The target is a polyketide cyclase from Streptomyces.

Target sequence: MPQVRVSVAVPRTAADVFDFLADGCNLARWHSGVAEIRADRAGTYRYRFPGRRRETLLQRWLDQEGWRISFLGERLWTPLGSQVPRHDFRVAPHGDGCHVDIGVSVRLWGGMVALWPVVEMGWRRDLPEDARRLYRLLTAAGQGGAVADSGAARVRSRQN

Starting minibinder sequence: NRRLRRFMKNGGFYAYIVAKLNGDDDDDDDDDDDEDLAGMTPAEIAKLFMKDFAKMEKLEKEEAQQ

Predicted complex (target, then binder):
């Protein structure tokens, strides 16, 4: 099973980052495997994989005590066979910020197994780019989001 | 090459693989002789994608050297 992981340090609290990652609707803002996404039912999302028109399902699981989030994709069929993607996130508090582990695992079936090296290489290229986009979002949101959310507090904070 | 560049902008190489396997992309101006994957074995398709990956890496290096 192809499995790729990257880690990124983020200057935001683990709680803020966990809440951002736990909201599956945020995936489309940074993750290359998610073009469009919407909530369906509690813990379930409908999303579109880039290059496909059909919506598929993601099922979310949370481990709040362990700072872990998983999104399990519905089986995706191809002419060669099938694949089941899984996205795993883990947040670890570190100083005033946190470390984020981002993982993709893809179970392959039938002729898709022959694509194992290609799938793995593809994610080895894609996932670091995704992590950079996530970092940019979280650092821009930390600047702009904190200021926007605390407009009145922003004024008082400057006085301190 | 045009299809490959498009996916590098918005999705990624894996999204390119999935789109090419399923034939879901209606906007296809780039017919670089990928006309029929259905006649290829899985191993042959894997080799094709390895060539495409090498093309992607070459394009990225050219952009980084600006």
């Amino acid at each position: 099973m192809p499995q790729v992981r990257v880690s990124v340090a983020v200057p935001r609290t683990a709680a803020d980052v966990f809440d951002f990652l736990a909201d599956g609707c945020n995936l489309a803002r940074w993750h290359s495997g998610v073009a469009e996404i919407r909530a369906d039912r509690a813990g379930t999302y409908r999303y579109r994989f880039p290059g496909r028109r059909r919506e598929t399902l993601l099922q979310r699981w949370l481990d709040q005590e362990g700072w872990r989030i998983s999104f399990l994709g519905e089986r995706l069929w191809t002419p060669l066979g099938s694949q089941v993607p899984r996205h795993d996130f883990r947040v670890a508090p570190h100083g005033d910020g946190c470390h984020v582990d981002i993982g993709v695992s893809v179970r392959l079936w039938g002729g898709m197994v022959a694509l194992w090296p290609v799938v793995e290489m593809g994610w080895r290229r894609d996932l670091p780019e995704d992590a950079r986009r996530l970092y940019r979002l979280l650092t821009a949101a930390g600047q702009g989001g904190a200021v926007a959310d605390s407009g009145a507090a922003r004024v008082r904070s400057r006085q301190n | 090459n045009r299809r490959l560049r498009r996916f590098m902008k918005n999705g990624g190489f894996y999204a390119y693989i999935v789109a090419k396997l399923n034939g879901d992309d209606d906007d296809d101006d780039d017919d670089d002789d990928d006309e029929d994957l259905a006649g290829m074995t899985p191993a042959e398709i894997a080799k094709l994608f390895m060539k495409d990956f090498a093309k992607m890496e070459k394009l990225e290096k050219e952009e980084a050297q600006q």

All structures and effects on binding described here are computed predictions, not laboratory measurements.

## Mutant 1: F13M and F49L

Two binder phenylalanines lose their rings. F13, in helix 2, rests against target G122 and makes a backbone hydrogen bond to D126, while F49, in helix 3, covers target L115 and V118.

The mutant ranks worse than the starting sequence, which remains the working design. Both new residues keep these partners, and M13 also reaches target R125, but binder F53 and M56 lose R125 and binder Y14 loses its packing against target Q83. The rings may help position their neighbours, though neither mutation is tested alone.

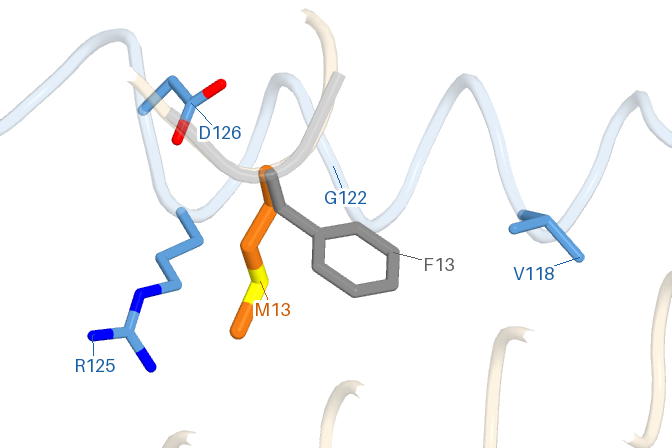
F13M near target V118, G122, R125 and D126, with the old side chain in gray, the new one in orange and target residues in blue. Throughout, dashed lines are the polar contacts of just the one model drawn; the text goes by what most predictions agree on, which may be fewer bonds.

## Mutant 2: L21Y and D24N

Binder L21, in helix 2, nestles among target T78, L80 and M112. D24, in the following loop, forms a salt bridge with target R52.

Predicted binding is sharply reduced, and both mutations are dropped. The binder can no longer be placed reliably on the target. Tyrosine may be too bulky for the leucine's site, and asparagine lacks the charge that pairs with arginine; either or both could be responsible.

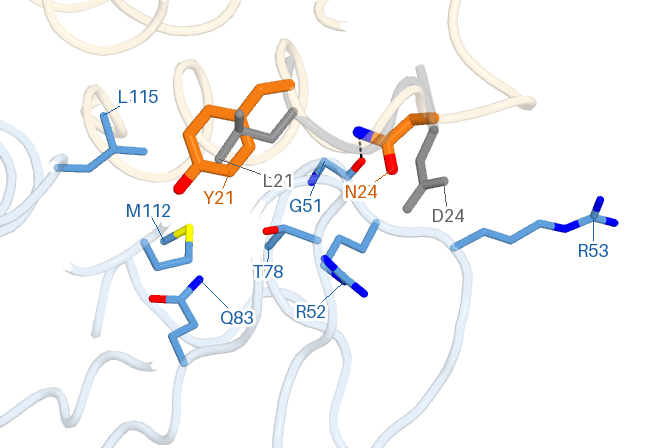
L21Y and D24N with target residues including R52, T78 and M112.

## Mutant 3: D26S and I45K

The binder's loop residue D26 only grazes target R53, whereas I45, in helix 3, makes hydrophobic contact with target L80.

The calculation strongly disfavors this pair, so the working design stays. No dependable binding arrangement emerges. Placing a charged lysine against leucine is a plausible cause, but its effect cannot be separated from the loss of the loop's acidic group.

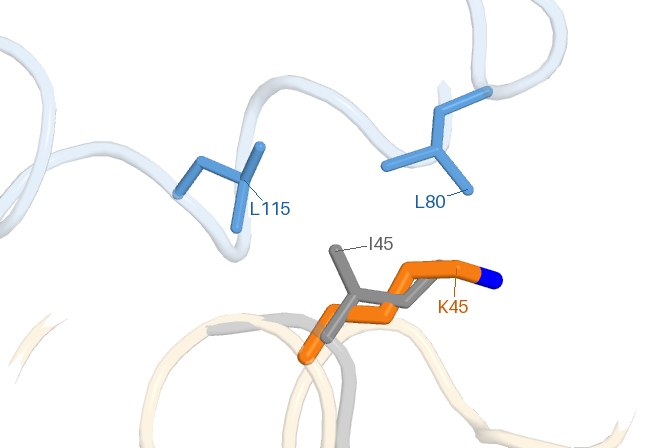
I45K beside target L80 and L115.

## Mutant 4: G11E

G11 sits in the loop before binder helix 2, in marginal contact with target S32 and P50.

With glutamate here the design ranks worse, and glycine is retained. E11 gains a hydrogen bond to the backbone of target G51, but the salt bridge from binder D24 to target R52 disappears. The exchange may be a poor one, or the loop may need the backbone freedom of glycine.

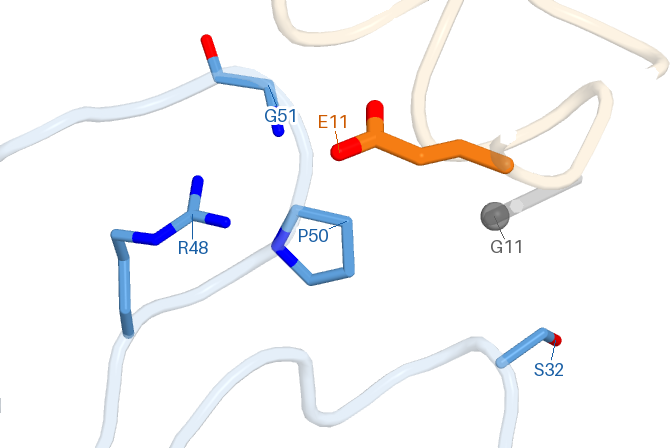
G11E near target S32, R48, P50 and G51.

## Mutant 5: F53D

The ring of F53, in binder helix 3, lies against target M121 and R125.

This mutant ranks far worse and is discarded. Its position on the target is too uncertain for contacts to be read. Although aspartate might seem a good partner for arginine, the site probably needs a broad nonpolar surface to cover the methionine and the arginine's hydrocarbon stem.

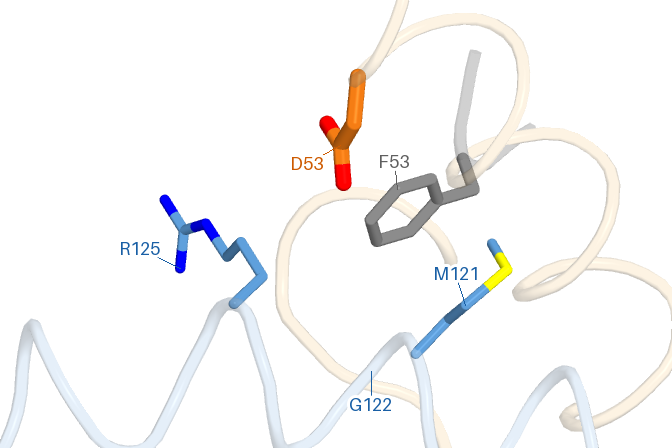
F53D laid onto the earlier design's pose, with target M121, G122 and R125.

## Mutant 6: F7A and A43E

Binder F7, in helix 1, leans on target G51, and A43, in helix 3, just reaches target A114.

Predicted binding is essentially unchanged, and neither mutation is kept. A7 has no consistent target contact, E43 sits more closely against A114, and binder D24 loses its salt bridge to target R52. These changes may each be minor, or they may offset one another.

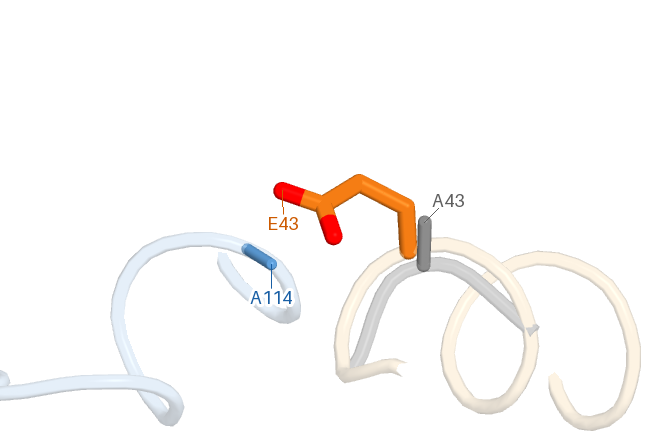
A43E next to target A114.

## Mutant 7: D25S

D25, in the binder's acidic loop, makes only glancing contact with target G51.

The serine version ranks about level with the working design and is not adopted. S25 finds no lasting partner on the target, and other contacts hold, suggesting that this aspartate contributes little to the interface.

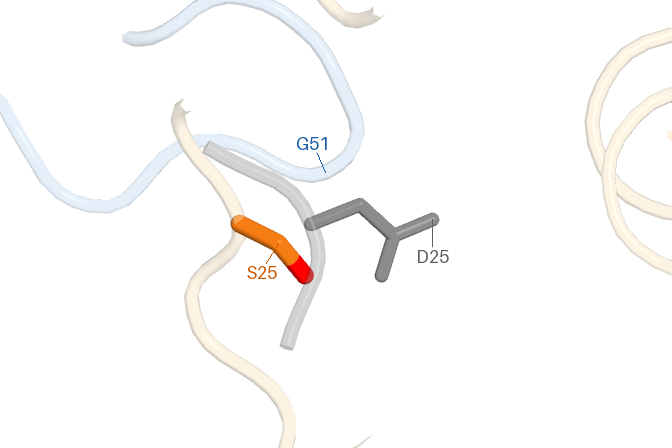
D25S near target G51.

## Mutant 8: F7I and Y14F

Binder F7 contacts target G51. Y14, in helix 2, sits among target F49, Q83, V119 and W123, with a hydrogen bond to Q83 and a backbone hydrogen bond to D126.

The pair is disfavored by the calculation and set aside. I7 makes no regular target contact. F14 keeps V119 and W123 and adds target V106, but loses F49, Q83 and D126; binder F13 gains target V118. The tyrosine hydroxyl probably helps orient the ring, although F7I may share the cost.

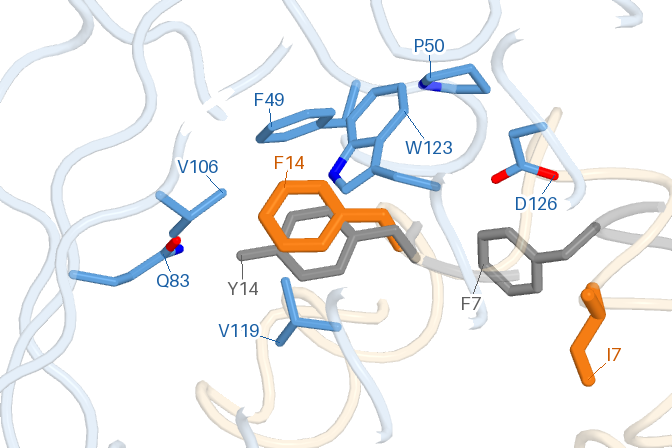
Y14F and F7I with target residues including F49, Q83, V106, V119 and W123.

## Mutant 9: N22T

N22, late in binder helix 2, lightly brushes target R52, W77, T78 and P79.

Predicted binding is improved, and N22T enters the working design. T22 remains in faint contact with R52, W77 and T78, so the contacts do not explain the gain. An effect on the local shape of the binder is possible.

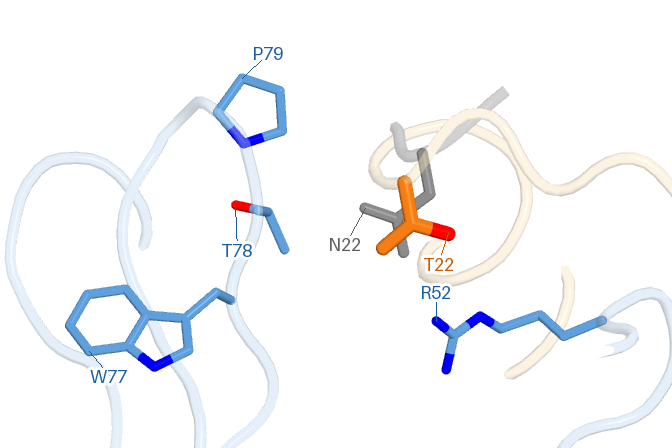
N22T beside target R52, W77, T78 and P79.

## Mutant 10: M56Y

M56, in binder helix 3, lies along target R125.

The mutant ranks worse than the working design, which now carries N22T, and is not kept. Y56 only skims R125, while binder V18 gains contact with target R52. In these surroundings, the rigid ring seems to give up the flexible methionine's packing without finding another partner.

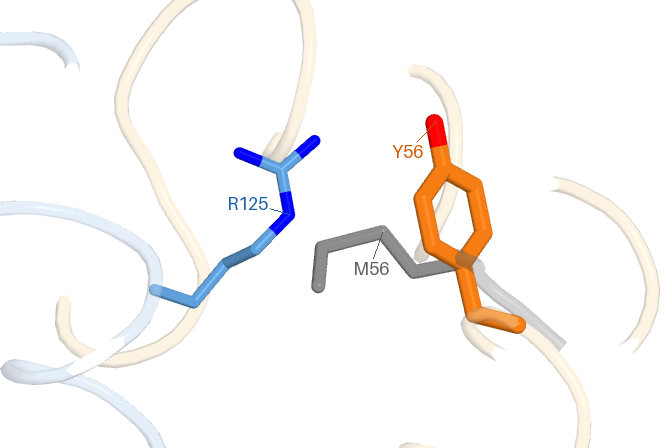
M56Y next to target R125.

## Mutant 11: M56Y and E60K

The same tyrosine is now combined with a charge reversal one turn along binder helix 3. In the working design, M56 touches target R125 and E60 forms a salt bridge with it.

The calculation favors this combination, and both mutations join N22T in the working design. Y56 meets target D126 and hydrogen bonds to it. K60 lies against R125 and forms salt bridges with target D126 and E129. Elsewhere, binder I17 and V18 gain target V119 and R52, respectively, and binder D26 pairs with target R48, while binder Y14 loses its backbone hydrogen bond to D126.

Adding E60K thus turns the M56Y loss into a gain. Lysine probably suits the target's acidic patch, and removing the glutamate may let tyrosine reach D126. E60K is not tested on its own.

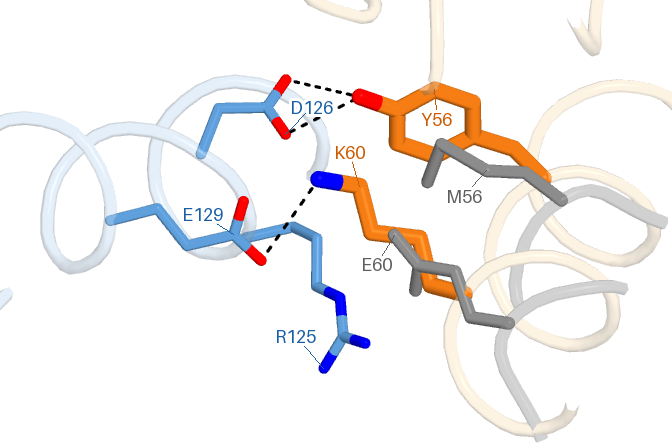
E60K and M56Y with target R125, D126 and E129.

## Mutant 12: E57L

Binder E57, in helix 3, is at the fringe of target R125.

Leucine leaves predicted binding about where it was, so E57 stays. L57 makes fuller contact with the arginine, but extra nonpolar contact at this edge appears to be worth little.

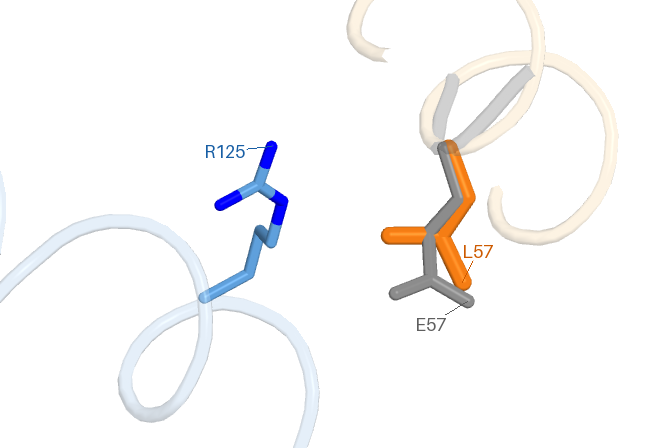
E57L beside target R125.

## Mutant 13: D24E

In the binder loop, D24 rests against target R52 and pairs with its charge.

The calculation has no clear preference, and aspartate is retained. E24 preserves both interactions, although binder D26 loses its packing and backbone hydrogen bond with target G51. The long, flexible arginine can apparently accommodate either acid.

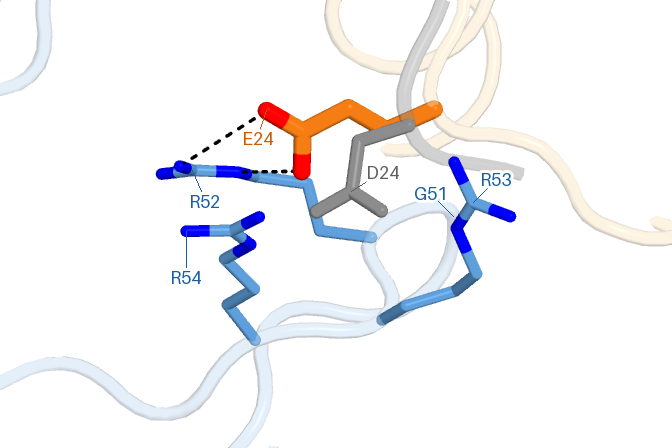
D24E near target G51, R52, R53 and R54.

## Mutant 14: D26E

In the current working design, loop residue D26 forms a salt bridge with target R48, lies along G51, R52 and R53, and shares a backbone-to-backbone hydrogen bond with G51.

The longer acid ranks about the same and is not carried forward. E26 keeps all these contacts and adds a backbone hydrogen bond to R53. Charge and backbone placement may matter more here than side-chain length.

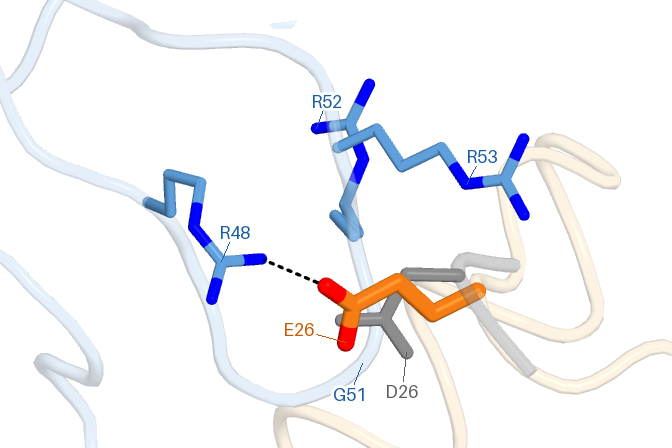
D26E with target R48, G51, R52 and R53.

## Mutant 15: D26E and K55R

Binder D26, which engages target R48 and G51 through R53, is again lengthened. K55, in helix 3, has no persistent target contact.

Predicted binding shows no real change, and the working design stands. E26 behaves much as before, apart from losing contact with R52, and R55 also finds no steady partner. Both mutations preserve charge, which may be why they are tolerated.

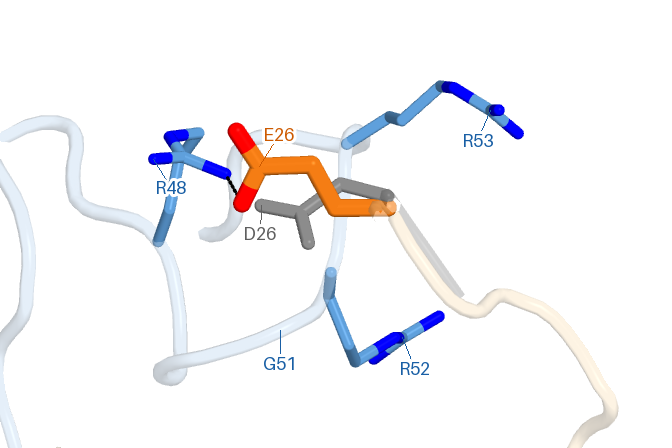
D26E in the double mutant, beside target R48, G51, R52 and R53.

## Mutant 16: Y56F

This mutation removes the hydroxyl from binder Y56, which touches and hydrogen bonds to target D126.

Predicted binding is reduced, so tyrosine stays. F56 has only slight contact with target R125 and D126. Binder K60 also loses its salt bridge to D126, and binder A46 loses target A114. The hydroxyl likely supports a polar network in which Y56 and K60 hold each other in place.

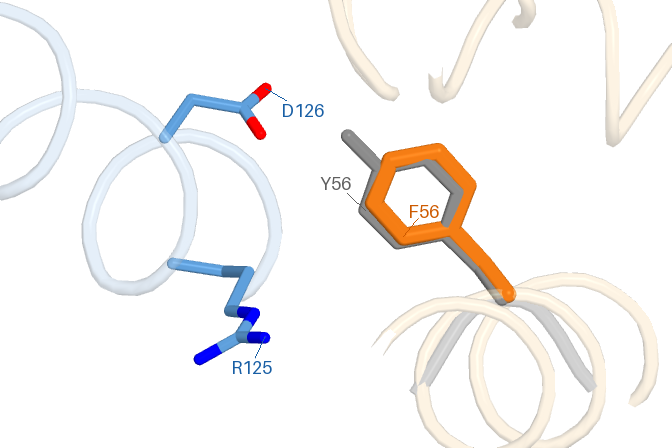
Y56F near target R125 and D126.

## Mutant 17: D25F

Binder loop residue D25 is only loosely in touch with target G51 and R53.

Phenylalanine is neither favored nor disfavored, and it is not adopted. F25 remains just as peripheral, while binder Y14 gains target P85 and binder A19 gains target R52. Together with D25S, this suggests that the interface is indifferent to the side chain here.

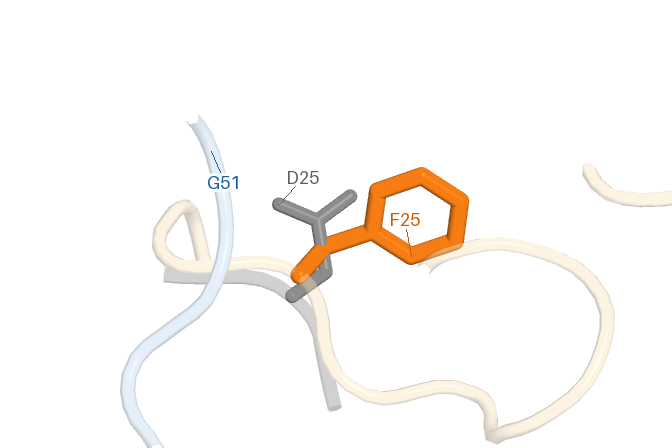
D25F beside target G51.

## Mutant 18: I45V and M50K

Both positions are in binder helix 3, where I45 meets target L80 and M50 lies across target V118 and M121.

The mutant ranks on a par with the working design, which is retained. V45 touches target L80 and L115, whereas K50 loses M121 and scarcely reaches V118. Binder V18, P42 and A46 lose target R52, L80 and A114, respectively, and binder D25 gains a backbone hydrogen bond to target R53. M50 seems less important than its contacts imply, unless the gains compensate.

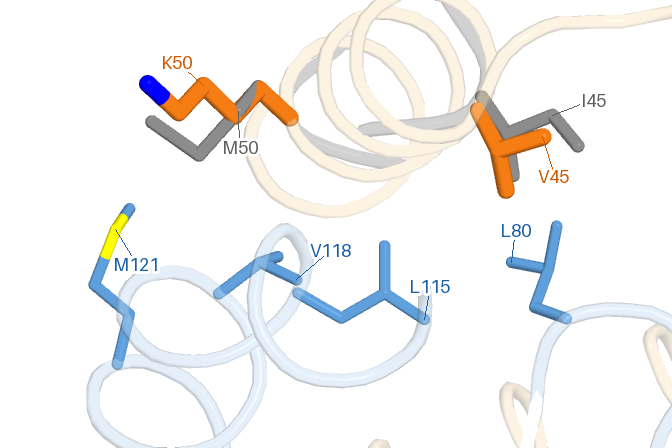
I45V and M50K with target L80, L115, V118 and M121.

## Mutant 19: I45V

Here the only change shortens binder I45, a neighbour of target L80, by one carbon.

Predicted binding is effectively unchanged, and isoleucine remains. V45 still reaches L80, although binder P42 no longer does. A smaller hydrophobic residue appears sufficient, consistent with charge being a problem in the I45K double mutant.

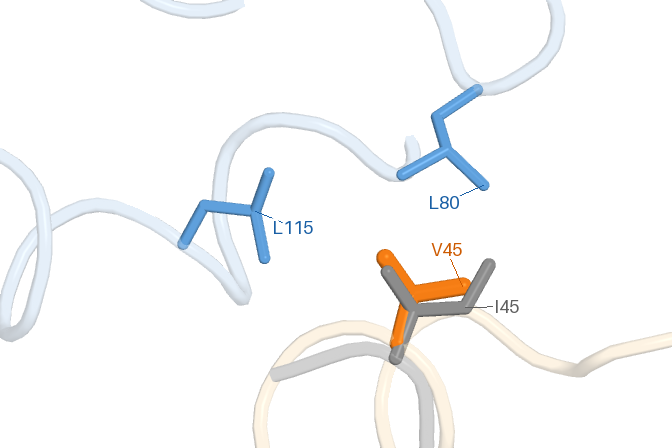
I45V next to target L80 and L115.

## The resulting design

The best design is mutant 11, carrying N22T, M56Y and E60K. It ranks far better than the starting sequence, and its interface is predicted with confidence.

Final sequence: NRRLRRFMKNGGFYAYIVAKLTGDDDDDDDDDDDEDLAGMTPAEIAKLFMKDFAKYEKLKKEEAQQ

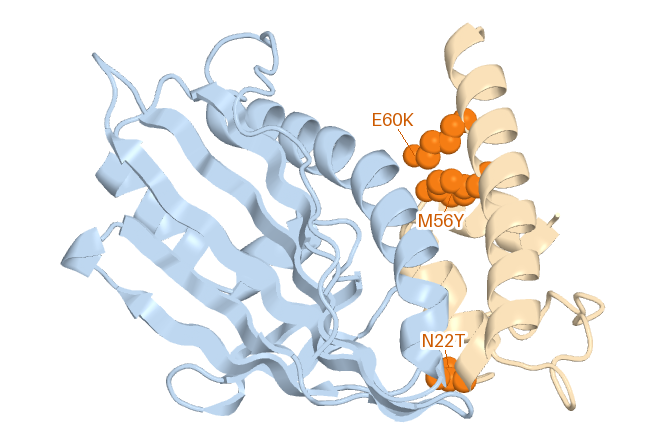
The whole final complex, with the target in pale blue, the binder in pale orange and the side chains that differ from the start as orange spheres.

## What the predictions favor

The predictions favor a hydrophobic centre built from two binder helices. In helix 2, F13, Y14, I17, V18 and L21 cover a target surface that includes F49, L80, M112, V118, V119 and W123, with Y14 also hydrogen bonding to target Q83. In helix 3, binder I45, F49 and F53 cover target L80, L115, V118 and M121. Valine suffices at binder position 45, while aromatic rings are the safer choice at 13, 49 and 53.

Around this centre, the calculation favors complementary charges. Either acid serves at binder positions 24 and 26, facing target R52 and R48. Binder Y56 and K60 work together at target D126 and E129, and the tyrosine's hydroxyl matters. Threonine is preferred to asparagine at binder position 22 for no evident structural reason, and the changes tried at 25, 55 and 57 offer no gain.

The clearest binder changes to avoid are aspartate at 53, glutamate at 11, phenylalanine at 56, and tyrosine at 56 while 60 is still glutamate. L21Y with D24N and D26S with I45K are strongly disfavored, and F13M with F49L and F7I with Y14F also lower predicted binding, although that evidence applies to the pairs and not to any single mutation.